Side-chain preferences of a minibinder against an actinomycete anti-sigma factor

The target was an anti-sigma factor from Actinomycetes, possibly a single domain of it: MLATAAAAFAVGWLVRPTPPPPPLESVAVQVSDPDISATADVVPHTWGVEVKLSGSGFTAGEVYRVAVLEEDGDAAPAGAFLGTGPAELDCNLNSPVLRTDAEGFVVVDASGAVVLSSEF

The starting design was a 77-residue minibinder: GKRVRIDSPLVPPFGDDYYYYDYEDNQHITIFVDGNEVASFRPVSPDRIEVIIGGRVRIVPASEFDRAMREVAALIQ

In silico complex, binder last:
Amino acid sequence: MLATAAAAFAVGWLVRPTPPPPPLESVAVQVSDPDISATADVVPHTWGVEVKLSGSGFTAGEVYRVAVLEEDGDAAPAGAFLGTGPAELDCNLNSPVLRTDAEGFVVVDASGAVVLSSEF
Amino acid sequence: GKRVRIDSPLVPPFGDDYYYYDYEDNQHITIFVDGNEVASFRPVSPDRIEVIIGGRVRIVPASEFDRAMREVAALIQ
Repeated sequence: MLATAAAAFAVGWLVRPTPPPPPLESVAVQVSDPDISATADVVPHTWGVEVKLSGSGFTAGEVYRVAVLEEDGDAAPAGAFLGTGPAELDCNLNSPVLRTDAEGFVVVDASGAVVLSSEF
Repeated sequence: GKRVRIDSPLVPPFGDDYYYYDYEDNQHITIFVDGNEVASFRPVSPDRIEVIIGGRVRIVPASEFDRAMREVAALIQ
């Protein structure tokens, strides 16, 4: 793990400037497939919410679709991505649903099954 | 291993000019492997998408989206 090397160097006495944290809201992710490892952040924009999804273990070659859920039960598409198996995958998925109206998102596989979800 | 980034930026980077946008038909997707763009998918009409994979450009029916996306999988391996 990279943390071991970073911890050893941190004892090395240098104060380094850190970039300001991005204006991200971390959201909890519930995965249905134990092979999937994923985290998500959301970014509120004046035109809608962006979902920043990072992970691995999505089936290589499979197309996944993402939808942002609204409080009245409606879903708005937020894009699609390709599973890359063990490779690290970063997805920036944009939605016209404002953050204040968004209750979460879902990721569905080609069969329509929810493989990952988040409630805000 | 390889690092893949997928951007679907049709809405946010366009400033105040929000073109007429039909989310179900307008998925502009760009795929990067290790920082290099390998593919893009851009709706050009309600039933057609422009697909660029490995520098080769095609206009295909929107129903071919999943098949074209799976072609990109071979480039990632």

The site lay mostly on the target's strands. The binder's first strand paired with target Glu88, Asp90 and Asn92 through backbone hydrogen bonds, while its helix covered target Val63, Arg65, Ala80, Leu82 and Thr84. All structures were computed, so every effect on binding is a prediction rather than a measurement. Each variant was made from, and compared with, the running best, initially the starting design.

The first variant combined Asp66→Pro and Ile76→Phe in the helix, and the predicted effect was strongly negative. Asp66 had formed a salt bridge with target Arg65, and Ile76 had rested against target Thr84. The variant could not be placed reliably, although proline would remove the charge and probably distort the helix.

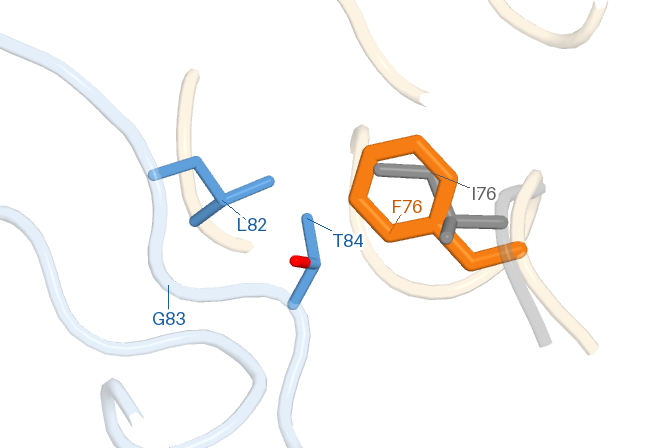
Ile76→Phe near target Leu82, Gly83 and Thr84, with the old side chain gray, the new one orange and target residues blue. Only one of the repeated predictions is pictured each time, with dashes for its possible hydrogen bonds; the discussion ignores those that don't recur across predictions.

Arg3→Lys with Val72→Met had a negative predicted effect. Arg3, just before the first strand, had touched target Glu88 and paired with target Asp90, whereas lysine held neither despite its like charge. In the helix, Met72 still met target Leu82, but Ile76 lost target Thr84.

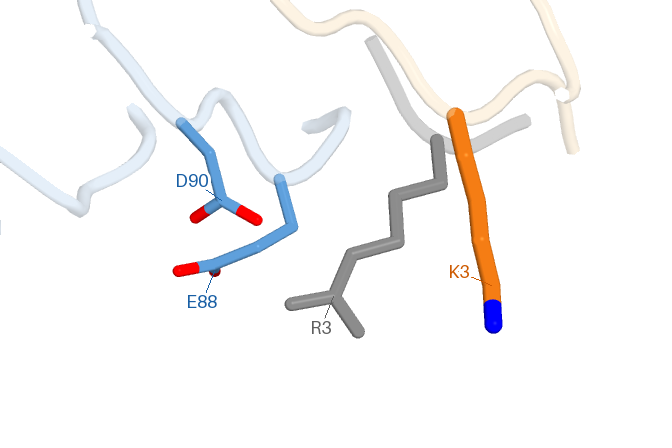
Arg3→Lys beside target Glu88 and Asp90.

For Ile76→Val alone, the predicted effect was neutral, and isoleucine was retained. The shorter branched side chain still reached target Thr84, suggesting that the extra carbon contributed little.

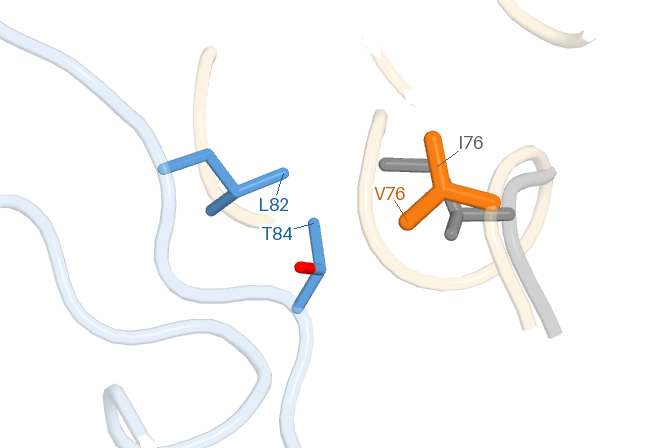
Ile76→Val near target Leu82 and Thr84, with the old binder superimposed on the new pose.

Together, Arg3→Asn, Asp66→Phe and Ile76→Ser gave a strongly negative predicted effect. No dependable bound arrangement emerged, plausibly because the binder had given up the charges that paired with target Asp90 and Arg65.

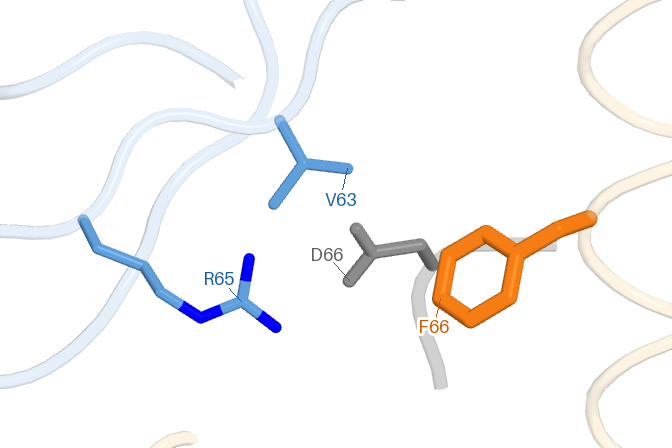
Asp66→Phe near target Val63 and Arg65, with the variant superimposed on the earlier design's pose.

The predicted effect of Ser8→Thr with Asp66→Thr was negative. On the first strand, Thr8 added contacts with target Gly79 and Leu93 and a hydrogen bond to the backbone of target Ala78. Thr66 kept target Val63 but lost the salt bridge to target Arg65, which may have outweighed any gain.

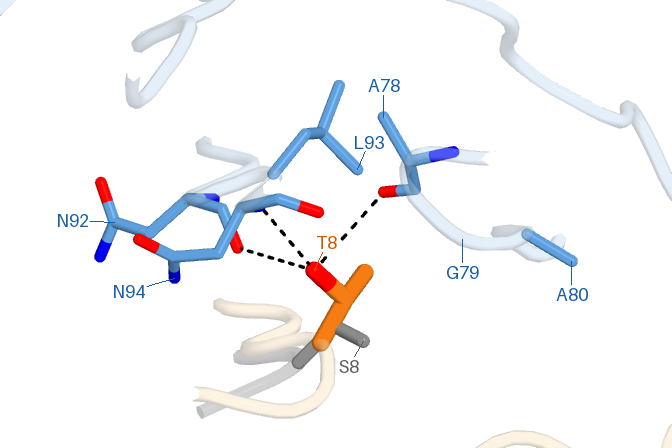
Ser8→Thr among target Ala78, Gly79, Asn92, Leu93 and Asn94.

Ser8→Ala on its own had a positive predicted effect and became the running best. Alanine kept the backbone pairing with target Asn92, extended it to target Asn94 and settled against target Leu93. A methyl group apparently suited this partly nonpolar spot better than serine's polar side chain.

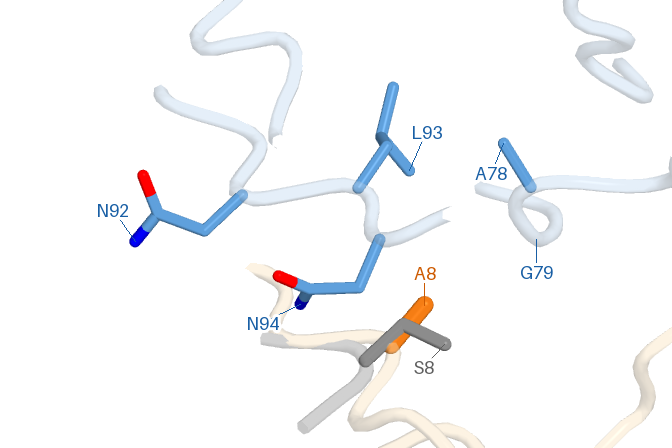
Ser8→Ala beside target Asn92, Leu93 and Asn94.

Arg3→His, Ile6→Leu and Asp7→Gln followed, with a negative predicted effect. His3 offered a hydrogen bond to target Asp90 where arginine had made salt bridges with target Glu88 and Asp90. Along the strand, Leu6 kept target Phe81 but exchanged Leu82 and Leu89 for Cys91, while Gln7 still bonded to target Asn92. Binder Ala8 lost target Leu93 and Asn94, hinting at a less well seated strand.

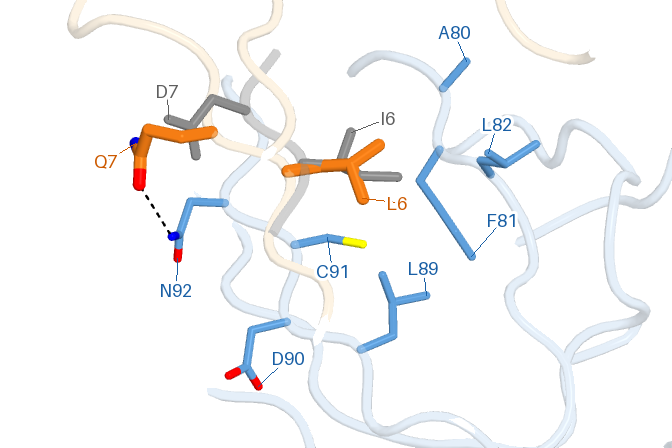
Ile6→Leu and Asp7→Gln near target Phe81, Leu82, Leu89, Cys91 and Asn92.

When Leu10→Ala, Tyr23→Arg and Glu24→Asp were combined, the predicted effect was negative. Leu10, on the first strand, had lain against target Trp47, Asn94, Ser95 and Pro96, none of which alanine held. Loop positions 23 and 24 had little target contact before or after, making the lost leucine the likelier cause.

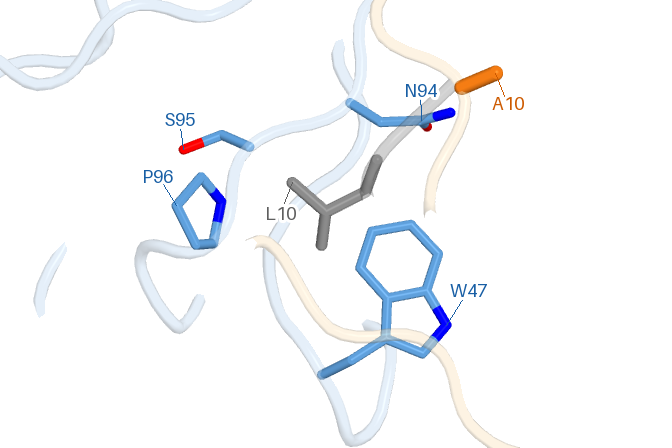
Leu10→Ala near target Trp47, Asn94, Ser95 and Pro96.

Tyr21→Phe in the loop and Gln27→Asp in the second strand produced a strongly negative predicted effect. The original residues had only grazed target Pro96 and Arg65, respectively. The binder now shifted, with the Phe21 backbone bonding to target Trp47, Asp27 finding no lasting partner, and Ala8 losing target Leu93 and its backbone pairing with target Asn94.

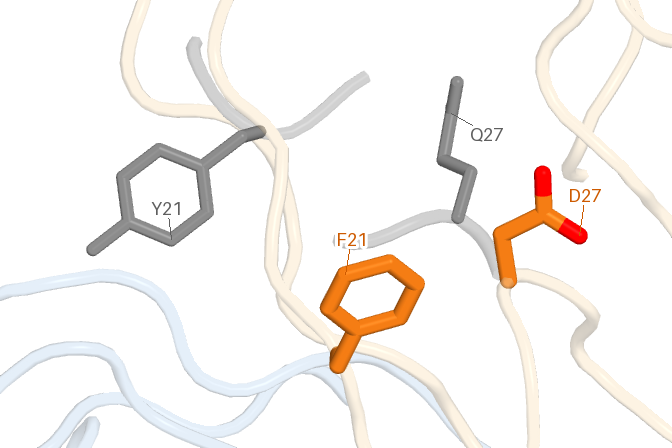
Tyr21→Phe and Gln27→Asp, with the old binder superimposed on the new pose and no target residue near enough to draw.

For the helix mutations Asp66→Gln and Ala73→Val, the predicted effect was strongly negative. Their respective contacts with target Val63 and Leu82 persisted, but uncharged glutamine could not keep the salt bridge to target Arg65. That loss offered the clearest explanation, though valine's poor helix propensity may have contributed.

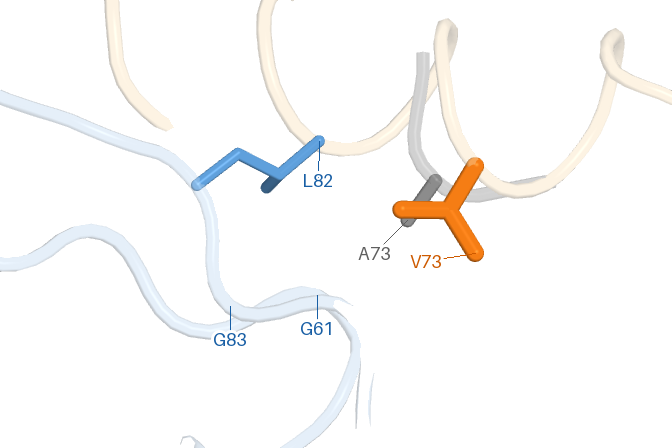
Ala73→Val near target Gly61, Leu82 and Gly83.

The reversion Ala8→Ser, paired with Arg70→Lys, had a negative predicted effect. Serine bonded to the backbone of target Ala80 but gave up target Leu93, and binder Leu10 lost target Pro96. Either residue at helix position 70 merely brushed target Gly61, so the result fitted the earlier preference for alanine over serine.

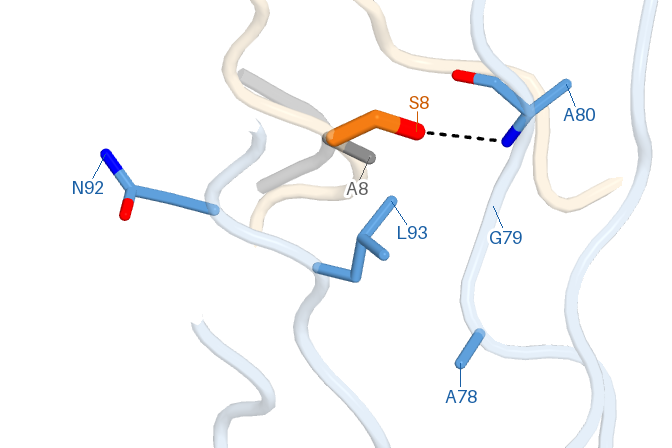
Ala8→Ser beside target Ala80, Asn92 and Leu93.

With Leu10→Pro, Asn26→Leu and Met69→Leu, the predicted effect was negative. Pro10 retained target Trp47 and Asn94 but not Ser95 or Pro96, and loop residue 26 let go of target Gly79. Leu69 preserved methionine's contacts with target Val63, Phe81 and Leu82, yet binder Ile6 and Ala73 both lost target Leu82. The cost could not be assigned to one mutation.

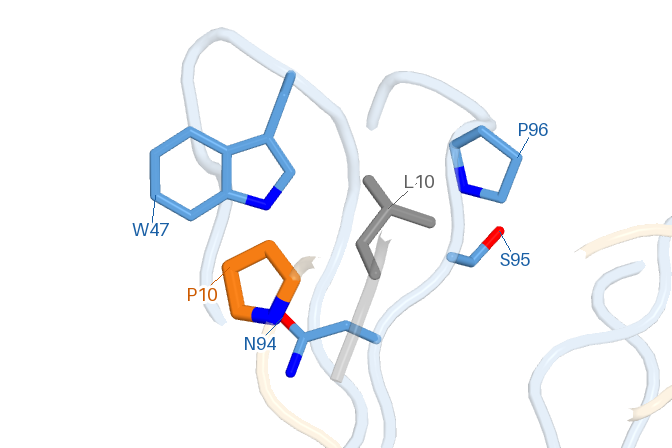
Leu10→Pro near target Trp47, Asn94, Ser95 and Pro96.

Ile29→Val with Met69→Phe was negative in its predicted effect. On the second strand, Ile29 had covered target Gly79 and Ala80, while valine scarcely reached the latter. Phe69 added target Ala80 to its neighbors, but binder Ala73 lost target Leu82. Extra bulk on the helix seemingly did not substitute for the original fit.

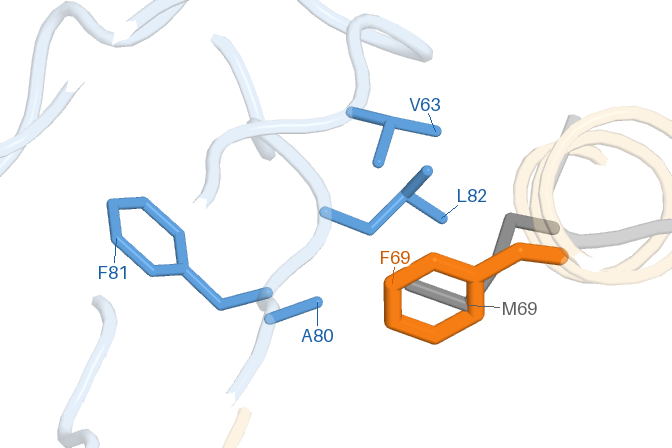
Met69→Phe among target Val63, Ala80, Phe81 and Leu82.

The single mutation Ala8→Trp had a strongly negative predicted effect. Tryptophan kept target Leu93 and gained Gly79 and Ala80, but backbone pairing with target Asn94 disappeared, as did binder Ile29's contact with target Ala80. The indole ring was probably too large for this space.

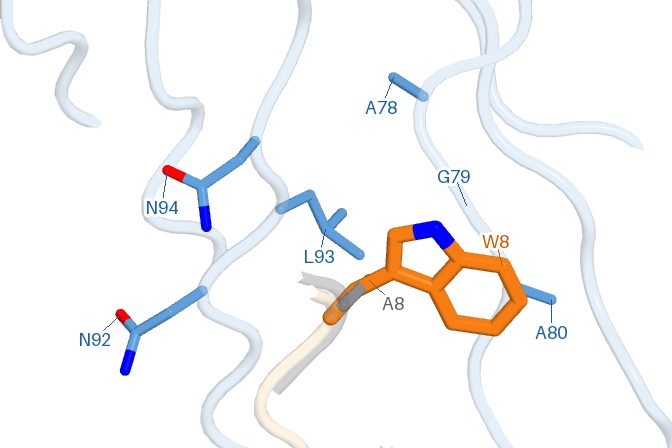
Ala8→Trp among target Gly79, Ala80, Leu93 and Asn94.

The predicted effect of Gln27→His with Asp66→Glu was positive, and both entered the running best. Where glutamine had hardly met the target, His27 lay along target Pro77, Ala78 and Gly79 and hydrogen-bonded to the target backbone at Ala78, Gly79 and Asn94. A flat ring with polar nitrogens is well suited to such exposed backbone. Glu66 preserved the salt bridge to target Arg65, which binder Tyr23 and Glu24 now also engaged. Histidine seemed the likelier contributor, but was not tested alone.

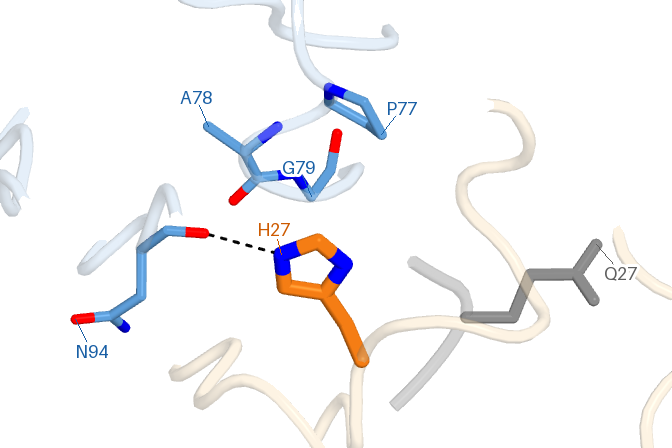
Gln27→His near target Pro77, Ala78, Gly79 and Asn94, with the old binder superimposed on the new pose.

Phe65→Tyr and Glu66→Arg, adjacent on the helix, gave a strongly negative predicted effect. Binder residue 65 traded target Arg65 and Ala80 for Val63, and binder Ile29 also lost target Ala80. Arg66 abolished the salt bridge and presumably brought a repelling charge near target Arg65.

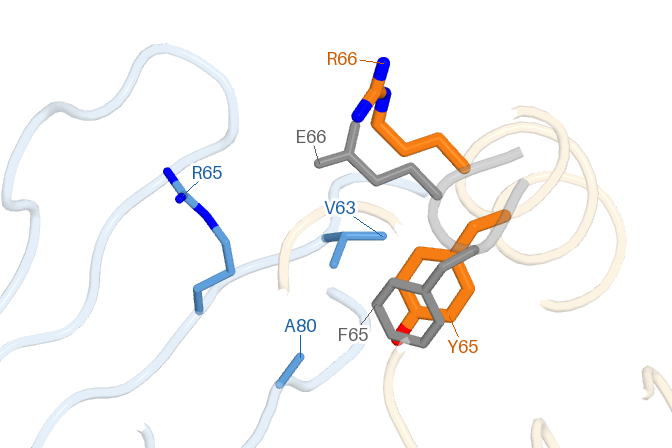
Glu66→Arg and Phe65→Tyr near target Val63, Arg65 and Ala80.

Pro9→Phe, Glu66→Asp and Ala73→Leu together had a positive predicted effect and were carried forward. On the first strand, Phe9 leaned against target Asn94, which proline had only skimmed, and binder Ala8 regained backbone pairing with that residue. Asp66 maintained the salt bridge, while Leu73 reached target Ala60 and binder Arg70 met target Gly61. The gain could have come from the strand, the helix or both.

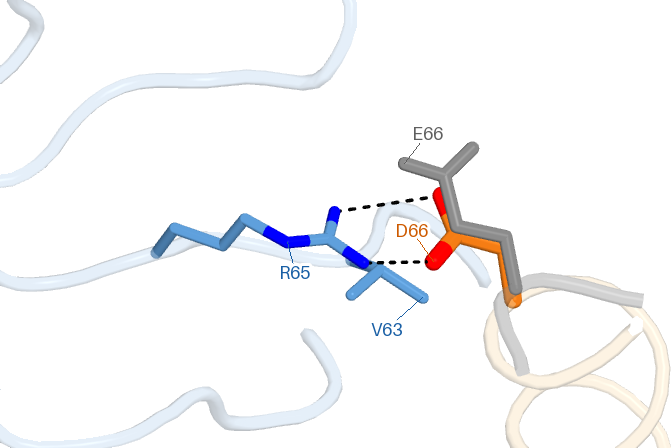
Glu66→Asp beside target Val63 and Arg65.

Arg5→Ile with Asp7→Glu had a neutral predicted effect, leaving the running best unchanged. Strand position 5 stayed at the margin of target Asp90 and Asn92, and Glu7 lacked aspartate's hydrogen bond to the latter. Binder Arg3 and Val4 also lost their bonds to target Glu88. The contacts did not explain why this cost so little.

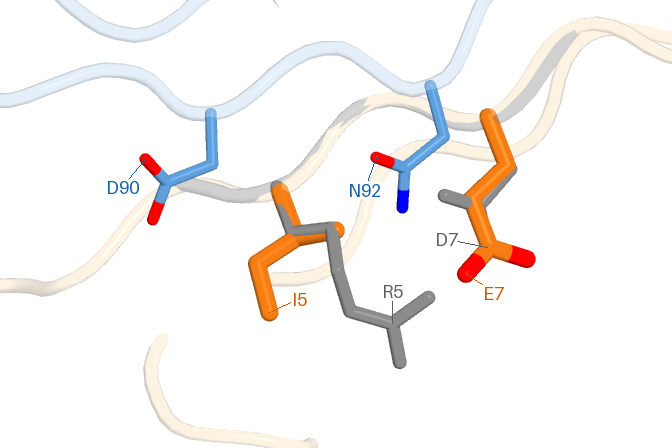
Arg5→Ile and Asp7→Glu near target Asp90 and Asn92.

For Ala8→Asn with Leu73→Ala, the predicted effect was neutral, and neither was kept. Asn8 lost backbone pairing with target Asn94, but held target Leu93, touched Gly79 and bonded to the Ala80 backbone. Ala73 no longer reached target Ala60, while binder Leu10 and Val72 recovered target Trp47 and Leu82, respectively. These changes may have balanced out.

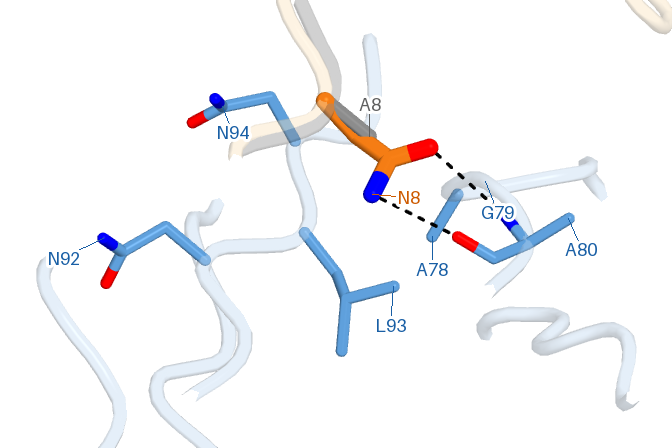
Ala8→Asn among target Gly79, Ala80, Leu93 and Asn94.

The best design overall carried Ser8→Ala, Pro9→Phe, Gln27→His and Ala73→Leu: GKRVRIDAFLVPPFGDDYYYYDYEDNHHITIFVDGNEVASFRPVSPDRIEVIIGGRVRIVPASEFDRAMREVLALIQ

Its interface was modeled with confidence, and the combined predicted effect relative to the start was strongly positive.

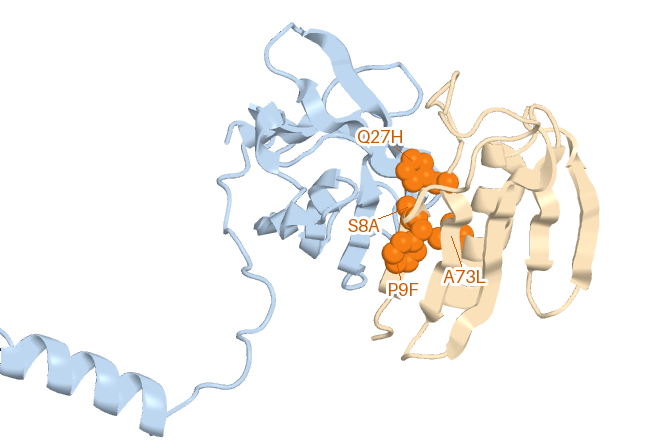
The final complex, with the target pale blue, the binder pale orange and side chains that differ from the start as orange spheres.

The predictions favored a binder strand paired with the target from Glu88 to Asn94, with nonpolar Val4 and Ile6 against target Leu89. At binder position 8, alanine gave the only improvement traced to a single mutation; asparagine was tolerated in combination, serine did worse and tryptophan far worse. Variants replacing binder Arg3, near the target's acidic Glu88 and Asp90, or binder Leu10, near target Pro96, all fared worse, though each carried other mutations.

Beyond that strand, the predictions favored aspartate or glutamate at binder position 66, opposite target Arg65, and disfavored every variant with a neutral or positive residue there. On evidence from combined mutations, they also favored binder His27 along target Pro77 to Gly79, and hydrophobic side chains at binder Phe9, Ile29, Phe65, Met69 and Leu73, with either isoleucine or valine at 76. The clearest things to avoid were a large ring at position 8 and loss of the negative charge at 66.